Interviewer: A phenylalanine sits in a loop of our target, a NIPSNAP domain-containing protein from an Acidimicrobiia bacterium, among aromatic side chains from nearby helices and strands.

The target sequence is MQYIMRYALKDGVASDFRDWVQKNGQEMGDHAADGWSYLGTYFTVMGFGTFEVETRWEVENYSTFEAGFGDDTFQRLFGEWNDFINPNLPGETYLMKSAGDVAIME

The starting nanobody is QVQLVESGGGLVQAGGSLRLSCAASGSTSSIFEMGWYRQAPGKERELVAAIKIRDGNTYYADSVKGRFTISRDNAKNTVYLQMNSLKPEDTAVYYCAAKLFFSVVLYWGQGTQVTVSS

Computed backbone of the complex, before any changes:
Amino acid sequence: MQYIMRYALKDGVASDFRDWVQKNGQEMGDHAADGWSYLGTYFTVMGFGTFEVETRWEVENYSTFEAGFGDDTFQRLFGEWNDFINPNLPGETYLMKSAGDVAIME
Amino acid sequence: QVQLVESGGGLVQAGGSLRLSCAASGSTSSIFEMGWYRQAPGKERELVAAIKIRDGNTYYADSVKGRFTISRDNAKNTVYLQMNSLKPEDTAVYYCAAKLFFSVVLYWGQGTQVTVSS
Repeated sequence: MQYIMRYALKDGVASDFRDWVQKNGQEMGDHAADGWSYLGTYFTVMGFGTFEVETRWEVENYSTFEAGFGDDTFQRLFGEWNDFINPNLPGETYLMKSAGDVAIME
Repeated sequence: QVQLVESGGGLVQAGGSLRLSCAASGSTSSIFEMGWYRQAPGKERELVAAIKIRDGNTYYADSVKGRFTISRDNAKNTVYLQMNSLKPEDTAVYYCAAKLFFSVVLYWGQGTQVTVSS
């Protein structure tokens, strides 16, 4: 499954955020819960939505949302990442499966 | 999902104090930050105070620094807002909010009215 976060940054922090992602994004991902793989963080190049940033994760199954997030490095880096987000414009999240993998019950 | 329930609002005279509480239930192990927002009539909702759950680091809006204190009970999924030296301009609906790990959305309580009379 793919977990997608879309969000807006605070005014004037885009360069600092890019630098932060380049330095820390993979490390934050490496310390995430088991079954979570960081796929990357992307700026919007073309679009008219409110949100200018997207972060994507591969997730083994939905039960990993309840896994403990006790890793000290992850908590610190996730907190730093969150501090770039505009608090007045909370983002959107999506959990998606491939359409070919969905079990349809009758 | 988490549910947030506020309490402790009411009518108070200027210079007085109130203590707001926010109890979280549901998938609370995913909460990394809780806080209080307020919205006065005709105004946008504004962040008042926040606390990170694991390390206890706090944030305060400039308008409330030195008067309001956010705290939490480690044994409960509850945060408190102690509001001292209240002013008429503190009159608003106060909302509890939670941020969860791997989330960019806020979870909101129902709001509790705080009215400060002169």

How do they meet?

Designer: Every structure here, like every gain, loss or tie, is a computational estimate rather than a measurement. Numbering each chain sequentially, that phenylalanine is the target's Phe69. The binder's CDR3 loop lays Phe101 and Phe102 against it and its aromatic neighbours, while CDR2 reaches the helical residues Gln75 and Asp83. Each mutant alters only the binder and is compared with the reference, the best design so far.

Interviewer: What happens with leucine in place of Lys99, in CDR3?

Designer: Predicted binding is reduced. The lysine donates a hydrogen bond to the target's Asn82, which leucine's side chain cannot do. No reliable pose emerges, suggesting that this polar link helps position the loop.

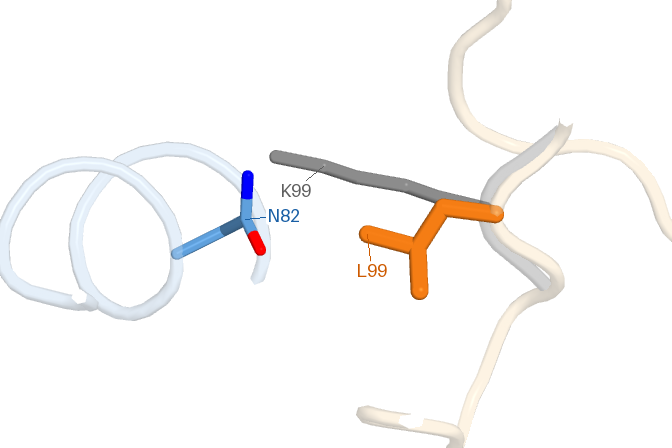
Leucine in place of Lys99 near Asn82, with the old side chain gray, the new one orange and target residues blue. Each close-up shows one of several predicted models, with close polar atoms joined by dashes; a bond that most other predictions lack is treated as absent in the text.

Interviewer: And glycine in place of Lys52, in CDR2, with arginine in place of Val105, in CDR3?

Designer: That mutant scores below the reference. Glycine cannot keep the salt bridge to the target's Asp83, and arginine brings a long, charged chain where valine rested on the target's Gly91. The placement becomes uncertain, and either substitution could be responsible.

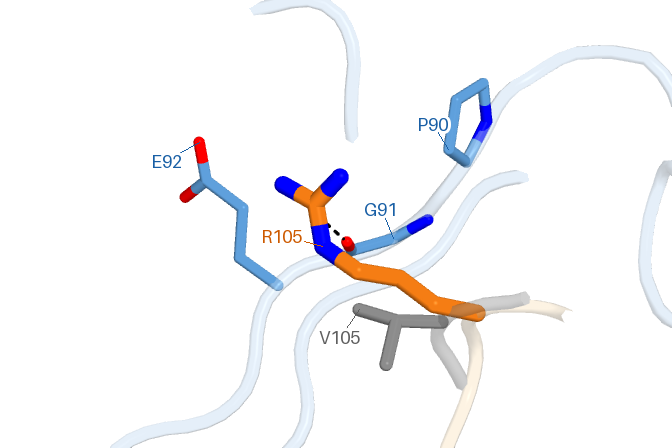
Arginine in place of Val105, with the target's Pro90, Gly91 and Glu92.

Interviewer: What about leucine in place of Ser103, in CDR3?

Designer: Predicted binding is essentially unchanged. Serine grazes the target's Phe78, Trp81 and Asn82, while leucine brushes Tyr3 and Thr93 instead. The binder's framework residues Tyr37 and Leu47 gain contacts around the target's Pro87 and Asn88, without evident benefit.

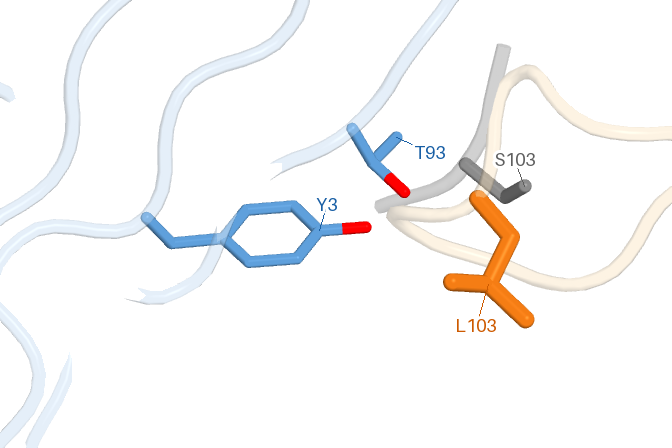
Leucine in place of Ser103, with the target's Tyr3 and Thr93.

Interviewer: Take arginine in place of Lys99 and tyrosine in place of Phe102.

Designer: The pair comes out behind in the prediction, without a dependable pose. Phe102 nestles among the target's Tyr3, Trp36, Trp57, Phe69 and Phe74, where an added hydroxyl may be hard to accommodate. Alternatively, arginine may keep lysine's charge yet miss its geometry at Asn82.

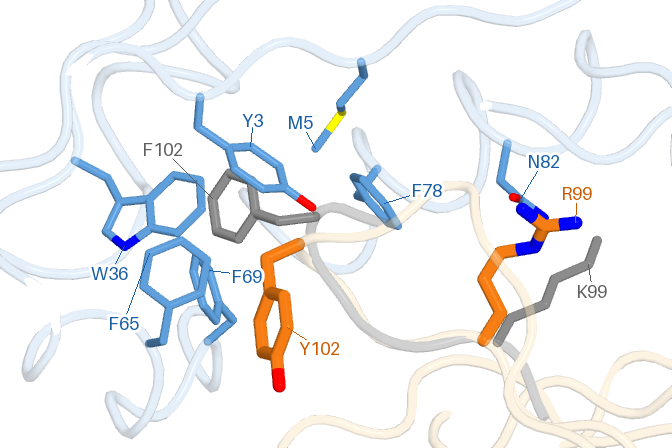
Tyrosine in place of Phe102 and arginine in place of Lys99, with target residues including Trp36, Phe69 and Asn82.

Interviewer: How about proline in place of Ser27, in CDR1, with tryptophan in place of Phe101 and arginine in place of Val104?

Designer: Together they are predicted to weaken binding. Ser27 has no stable contact, Phe101 lies against the target's Phe69, Phe74, Gln75 and Phe78, and Val104 occupies a largely nonpolar patch including Met5, Tyr7 and Trp81. Burying a charge there could be costly, but the unresolved pose cannot single out a cause.

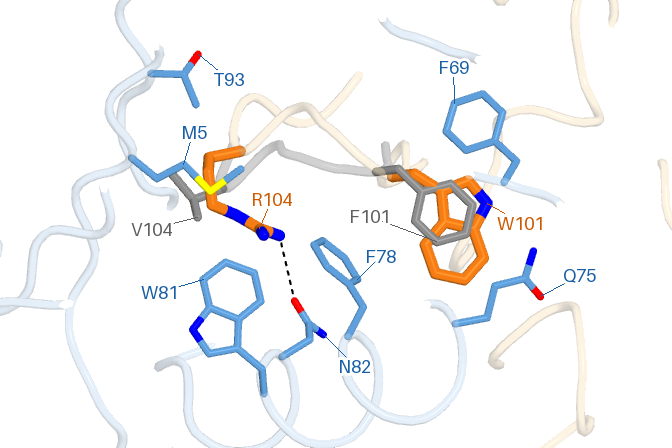
Arginine in place of Val104 and tryptophan in place of Phe101, with target residues including Met5, Phe78 and Trp81.

Interviewer: And tryptophan in place of Phe101 alone?

Designer: Predicted binding is greatly improved, and this becomes the reference. Tryptophan keeps the contacts with the target's Phe69, Gln75 and Phe78, though not Phe74, and its broader ring plausibly covers this surface better. Framework contacts with Pro87 and Asn88 appear too, but those brought no gain with Leu103. The triple mutant's setback therefore probably involves its other substitutions.

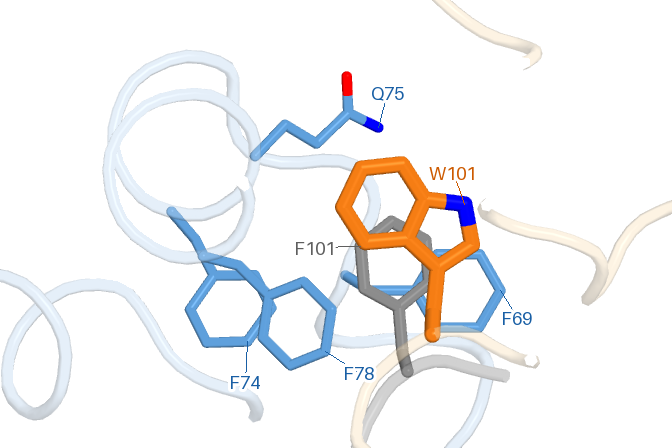
Tryptophan in place of Phe101, with the target's Phe69, Phe74, Gln75 and Phe78.

Interviewer: What of glutamate in place of Asn57, in CDR2, with phenylalanine in place of Trp101 and aspartate in place of Leu106, in CDR3?

Designer: This mutant scores below the reference. Position 57 makes no lasting contact either way. Aspartate gives up leucine's packing against the target's Pro90, and the framework contacts with Pro87 and Asn88 vanish. Undoing the tryptophan likely contributes, although phenylalanine regains Phe74.

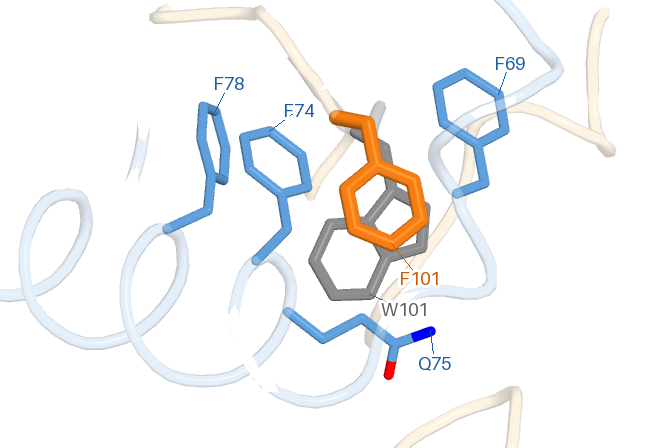
Phenylalanine in place of Trp101, with the target's Phe69, Phe74, Gln75 and Phe78.

Interviewer: Consider arginine in place of Lys52 and tyrosine in place of Arg54, both in CDR2.

Designer: They come out ahead in the prediction and join the reference. Arginine keeps the salt bridge to the target's Asp83, and also packs against Gly79 and hydrogen-bonds to its backbone. Tyrosine gives up a salt bridge to Asp72 but lies against Gln75, now bonding to its backbone. Gripping the helix backbone may help, though neither substitution can be credited separately.

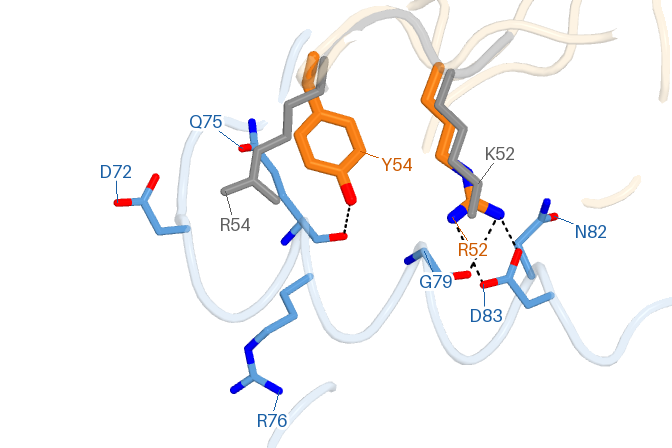
Arginine in place of Lys52 and tyrosine in place of Arg54, with target residues including Gln75, Gly79 and Asp83.

Interviewer: What about histidine in place of Ser30, in CDR1, and isoleucine in place of Leu106?

Designer: The prediction is roughly a tie, so the reference stands. Histidine reaches the target's Glu66 and Phe69, where serine by now has no steady partner, and isoleucine meets Pro90 as leucine does. Added contact need not bring a gain.

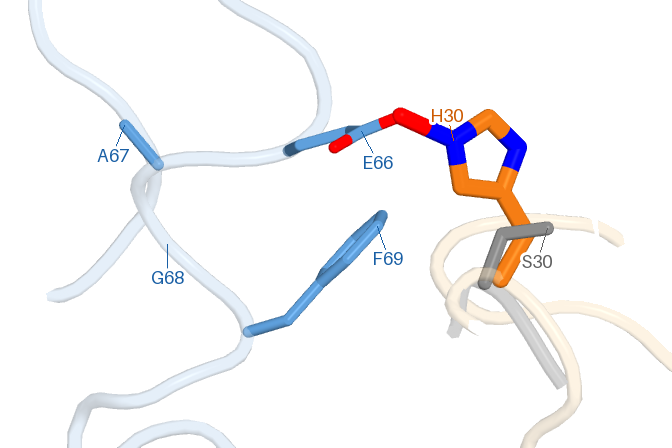
Histidine in place of Ser30, with the target's Glu66 through Phe69.

Interviewer: And serine in place of Tyr54, with alanine in place of Ser103?

Designer: Predicted binding is reduced. Serine scarcely reaches the target's Gln75, losing tyrosine's packing and hydrogen bond, and the binder's Arg52 loses its bond to Gly79. Position 103 makes only glancing contacts either way, so I suspect the loosened CDR2.

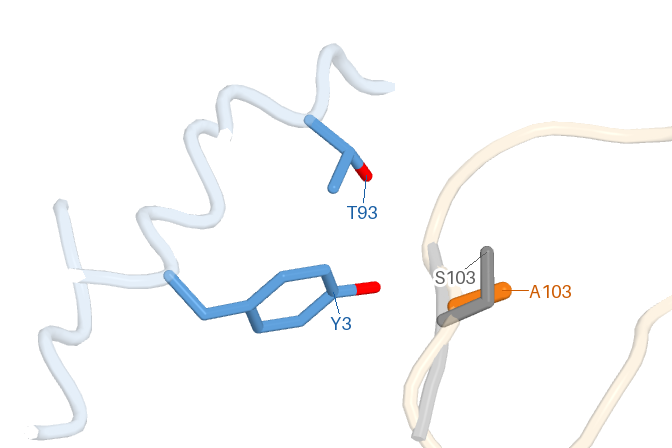
Alanine in place of Ser103, with the target's Tyr3 and Thr93.

Interviewer: Suppose we have serine in place of Asp55, in CDR2, methionine in place of Phe102 and isoleucine in place of Leu106.

Designer: That combination is predicted to strengthen binding and becomes the reference. Methionine keeps the backbone hydrogen bond to the target's Tyr3 and the packing against Trp36, Trp57 and Phe74, trading Ala32 for Met5, Phe69 and Phe78. Its flexible chain may fit this aromatic pocket better, though it is never tested alone. Position 55 remains without steady contact, and position 106 shifts from Pro90 to Pro87. The binder's Arg45 gains a bond to Asn88, while some framework contacts with Pro87 disappear.

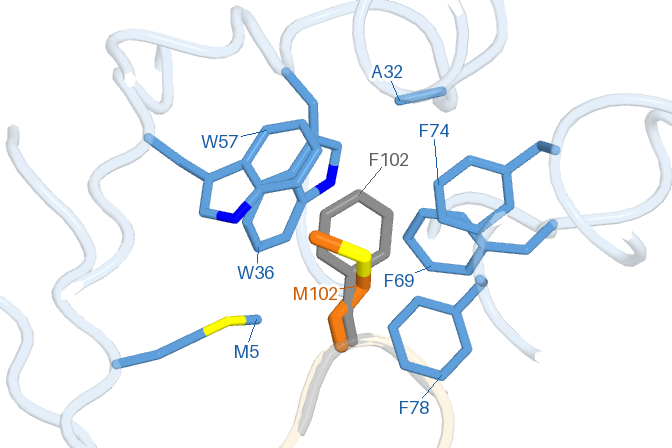
Methionine in place of Phe102, with target residues including Met5, Trp36, Trp57 and Phe78.

Interviewer: What does leucine in place of Val105 do?

Designer: Predicted binding is about the same, and valine stays. Both merely skim the target near Gly91, so the extra carbon apparently has little to fill.

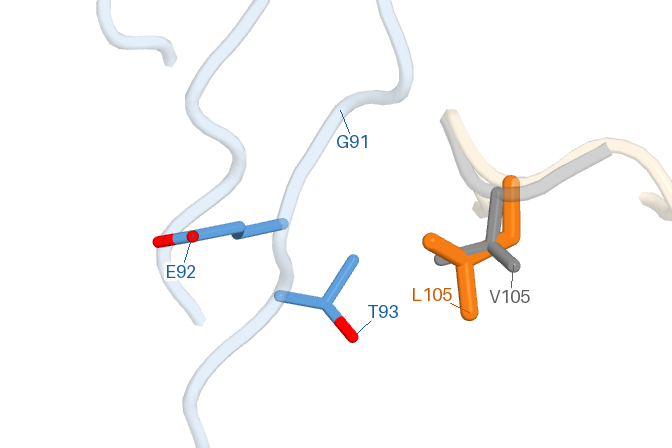
Leucine in place of Val105, with the target's Gly91, Glu92 and Thr93.

Interviewer: And methionine in place of Arg52, with alanine in place of Val104?

Designer: The mutant falls far behind in the prediction, with no trustworthy pose. Methionine cannot form a salt bridge with the target's Asp83, and alanine probably underfills the patch by Met5, Tyr7 and Trp81. Either loss could matter.

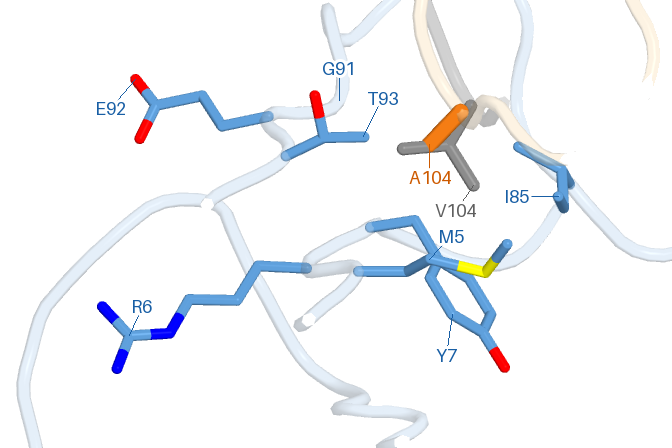
Alanine in place of Val104, overlaid on the reference pose, with target residues including Met5 and Tyr7.

Interviewer: How about alanine in place of Arg52, isoleucine in place of Ser103 and tyrosine in place of Val104?

Designer: Predicted binding is sharply reduced, and the placement is unresolved. The charge facing the target's Asp83 is gone, while two larger side chains may crowd the area around Trp81. Since position 52 changes too, this does not establish a size limit at 104.

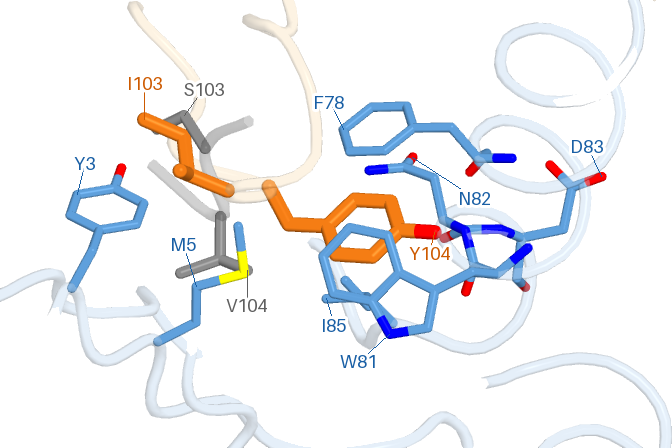
Tyrosine in place of Val104 and isoleucine in place of Ser103, overlaid on the reference pose, with target residues including Met5 and Trp81.

Interviewer: Take tyrosine in place of Phe32, in CDR1, isoleucine in place of Tyr54 and tyrosine in place of Val105.

Designer: This scores far below the reference. Tyr32 still meets the target's Phe78 and Asn82, and position 105 stays peripheral. Isoleucine touches Gln75 without the hydrogen bond, and the binder's Arg52 stops packing against Gly79. These modest changes do not fully explain so large a drop.

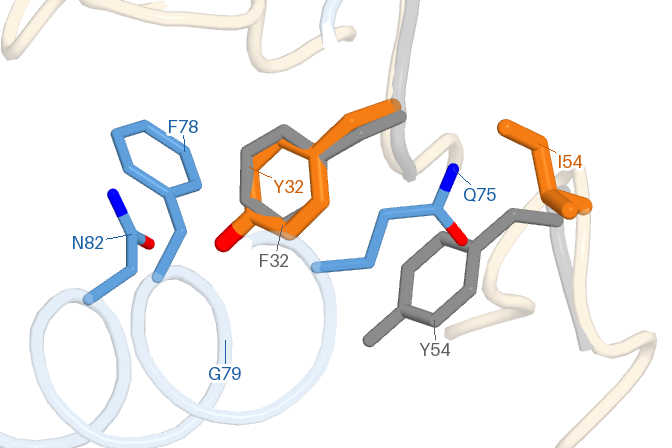
Tyrosine in place of Phe32 and isoleucine in place of Tyr54, with the target's Gln75, Phe78, Gly79 and Asn82.

Interviewer: What about methionine in place of Phe32, tyrosine in place of Arg52 and histidine in place of Tyr54?

Designer: They are predicted to weaken binding greatly. Methionine keeps phenylalanine's partners, and histidine still bonds to the target's Gln75. Tyr52, however, offers Asp83 only a neutral hydrogen bond and abandons Gly79. The binder's Glu33 now sits near Asp83, suggesting repulsion that arginine had offset, and its Trp101 loses Phe69.

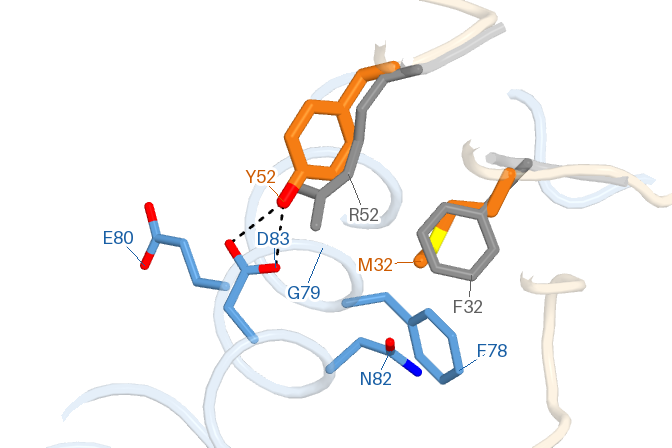
Tyrosine in place of Arg52 and methionine in place of Phe32, with target residues including Phe78, Gly79 and Asp83.

Interviewer: And valine in place of Phe32, with threonine in place of Ile106?

Designer: That pair comes out far behind in the prediction, lacking a convincing pose. Valine may be too short to reach the target's Phe78 and Asn82, while threonine offers Pro87 a smaller, more polar surface. Their effects cannot be separated.

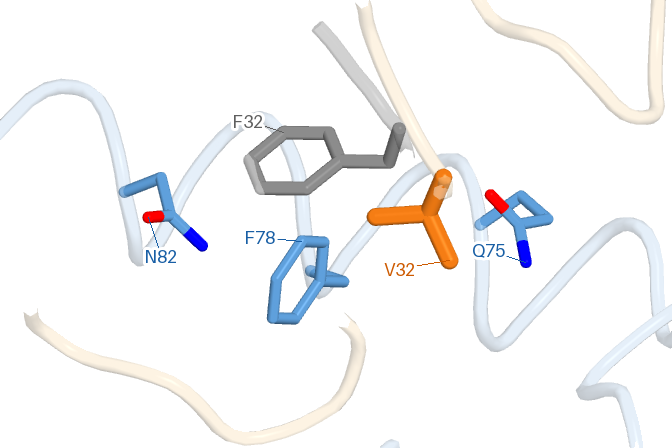
Valine in place of Phe32, with the target's Gln75, Phe78 and Asn82.

Interviewer: Which design is best overall?

Designer: The one carrying Arg52, Tyr54, Ser55, Trp101, Met102 and Ile106. It scores far above the start, with a confidently predicted interface.

Its sequence is QVQLVESGGGLVQAGGSLRLSCAASGSTSSIFEMGWYRQAPGKERELVAAIRIYSGNTYYADSVKGRFTISRDNAKNTVYLQMNSLKPEDTAVYYCAAKLWMSVVIYWGQGTQVTVSS

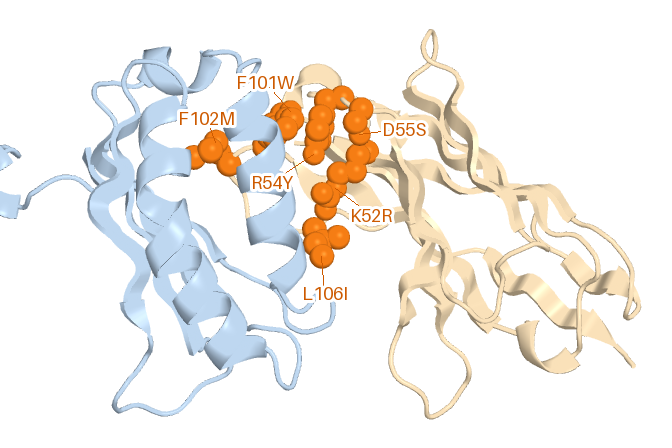
The final complex, with the target pale blue, the binder pale orange and side chains differing from the start as orange spheres.

Interviewer: So what does this target want from a binder?

Designer: The predictions favor a hydrophobic CDR3: tryptophan at 101 against the target's Phe69 and Phe78, the best isolated gain, with methionine at 102 by Trp36 and Trp57, valine at 104 by Met5 and Trp81, and a nonpolar side chain at 106 near Pro87. Around that core, they favor lysine at 99 for Asn82, arginine at 52 for Asp83 and Gly79, tyrosine at 54 for Gln75, and phenylalanine at 32 against Phe78. Binder positions 30, 103 and 105 tolerate some change without gain. The predictions argue against leucine at 99 and, on evidence from combined substitutions only, against removing the positive charge at 52, replacing Val104 or Phe32, or making 106 polar.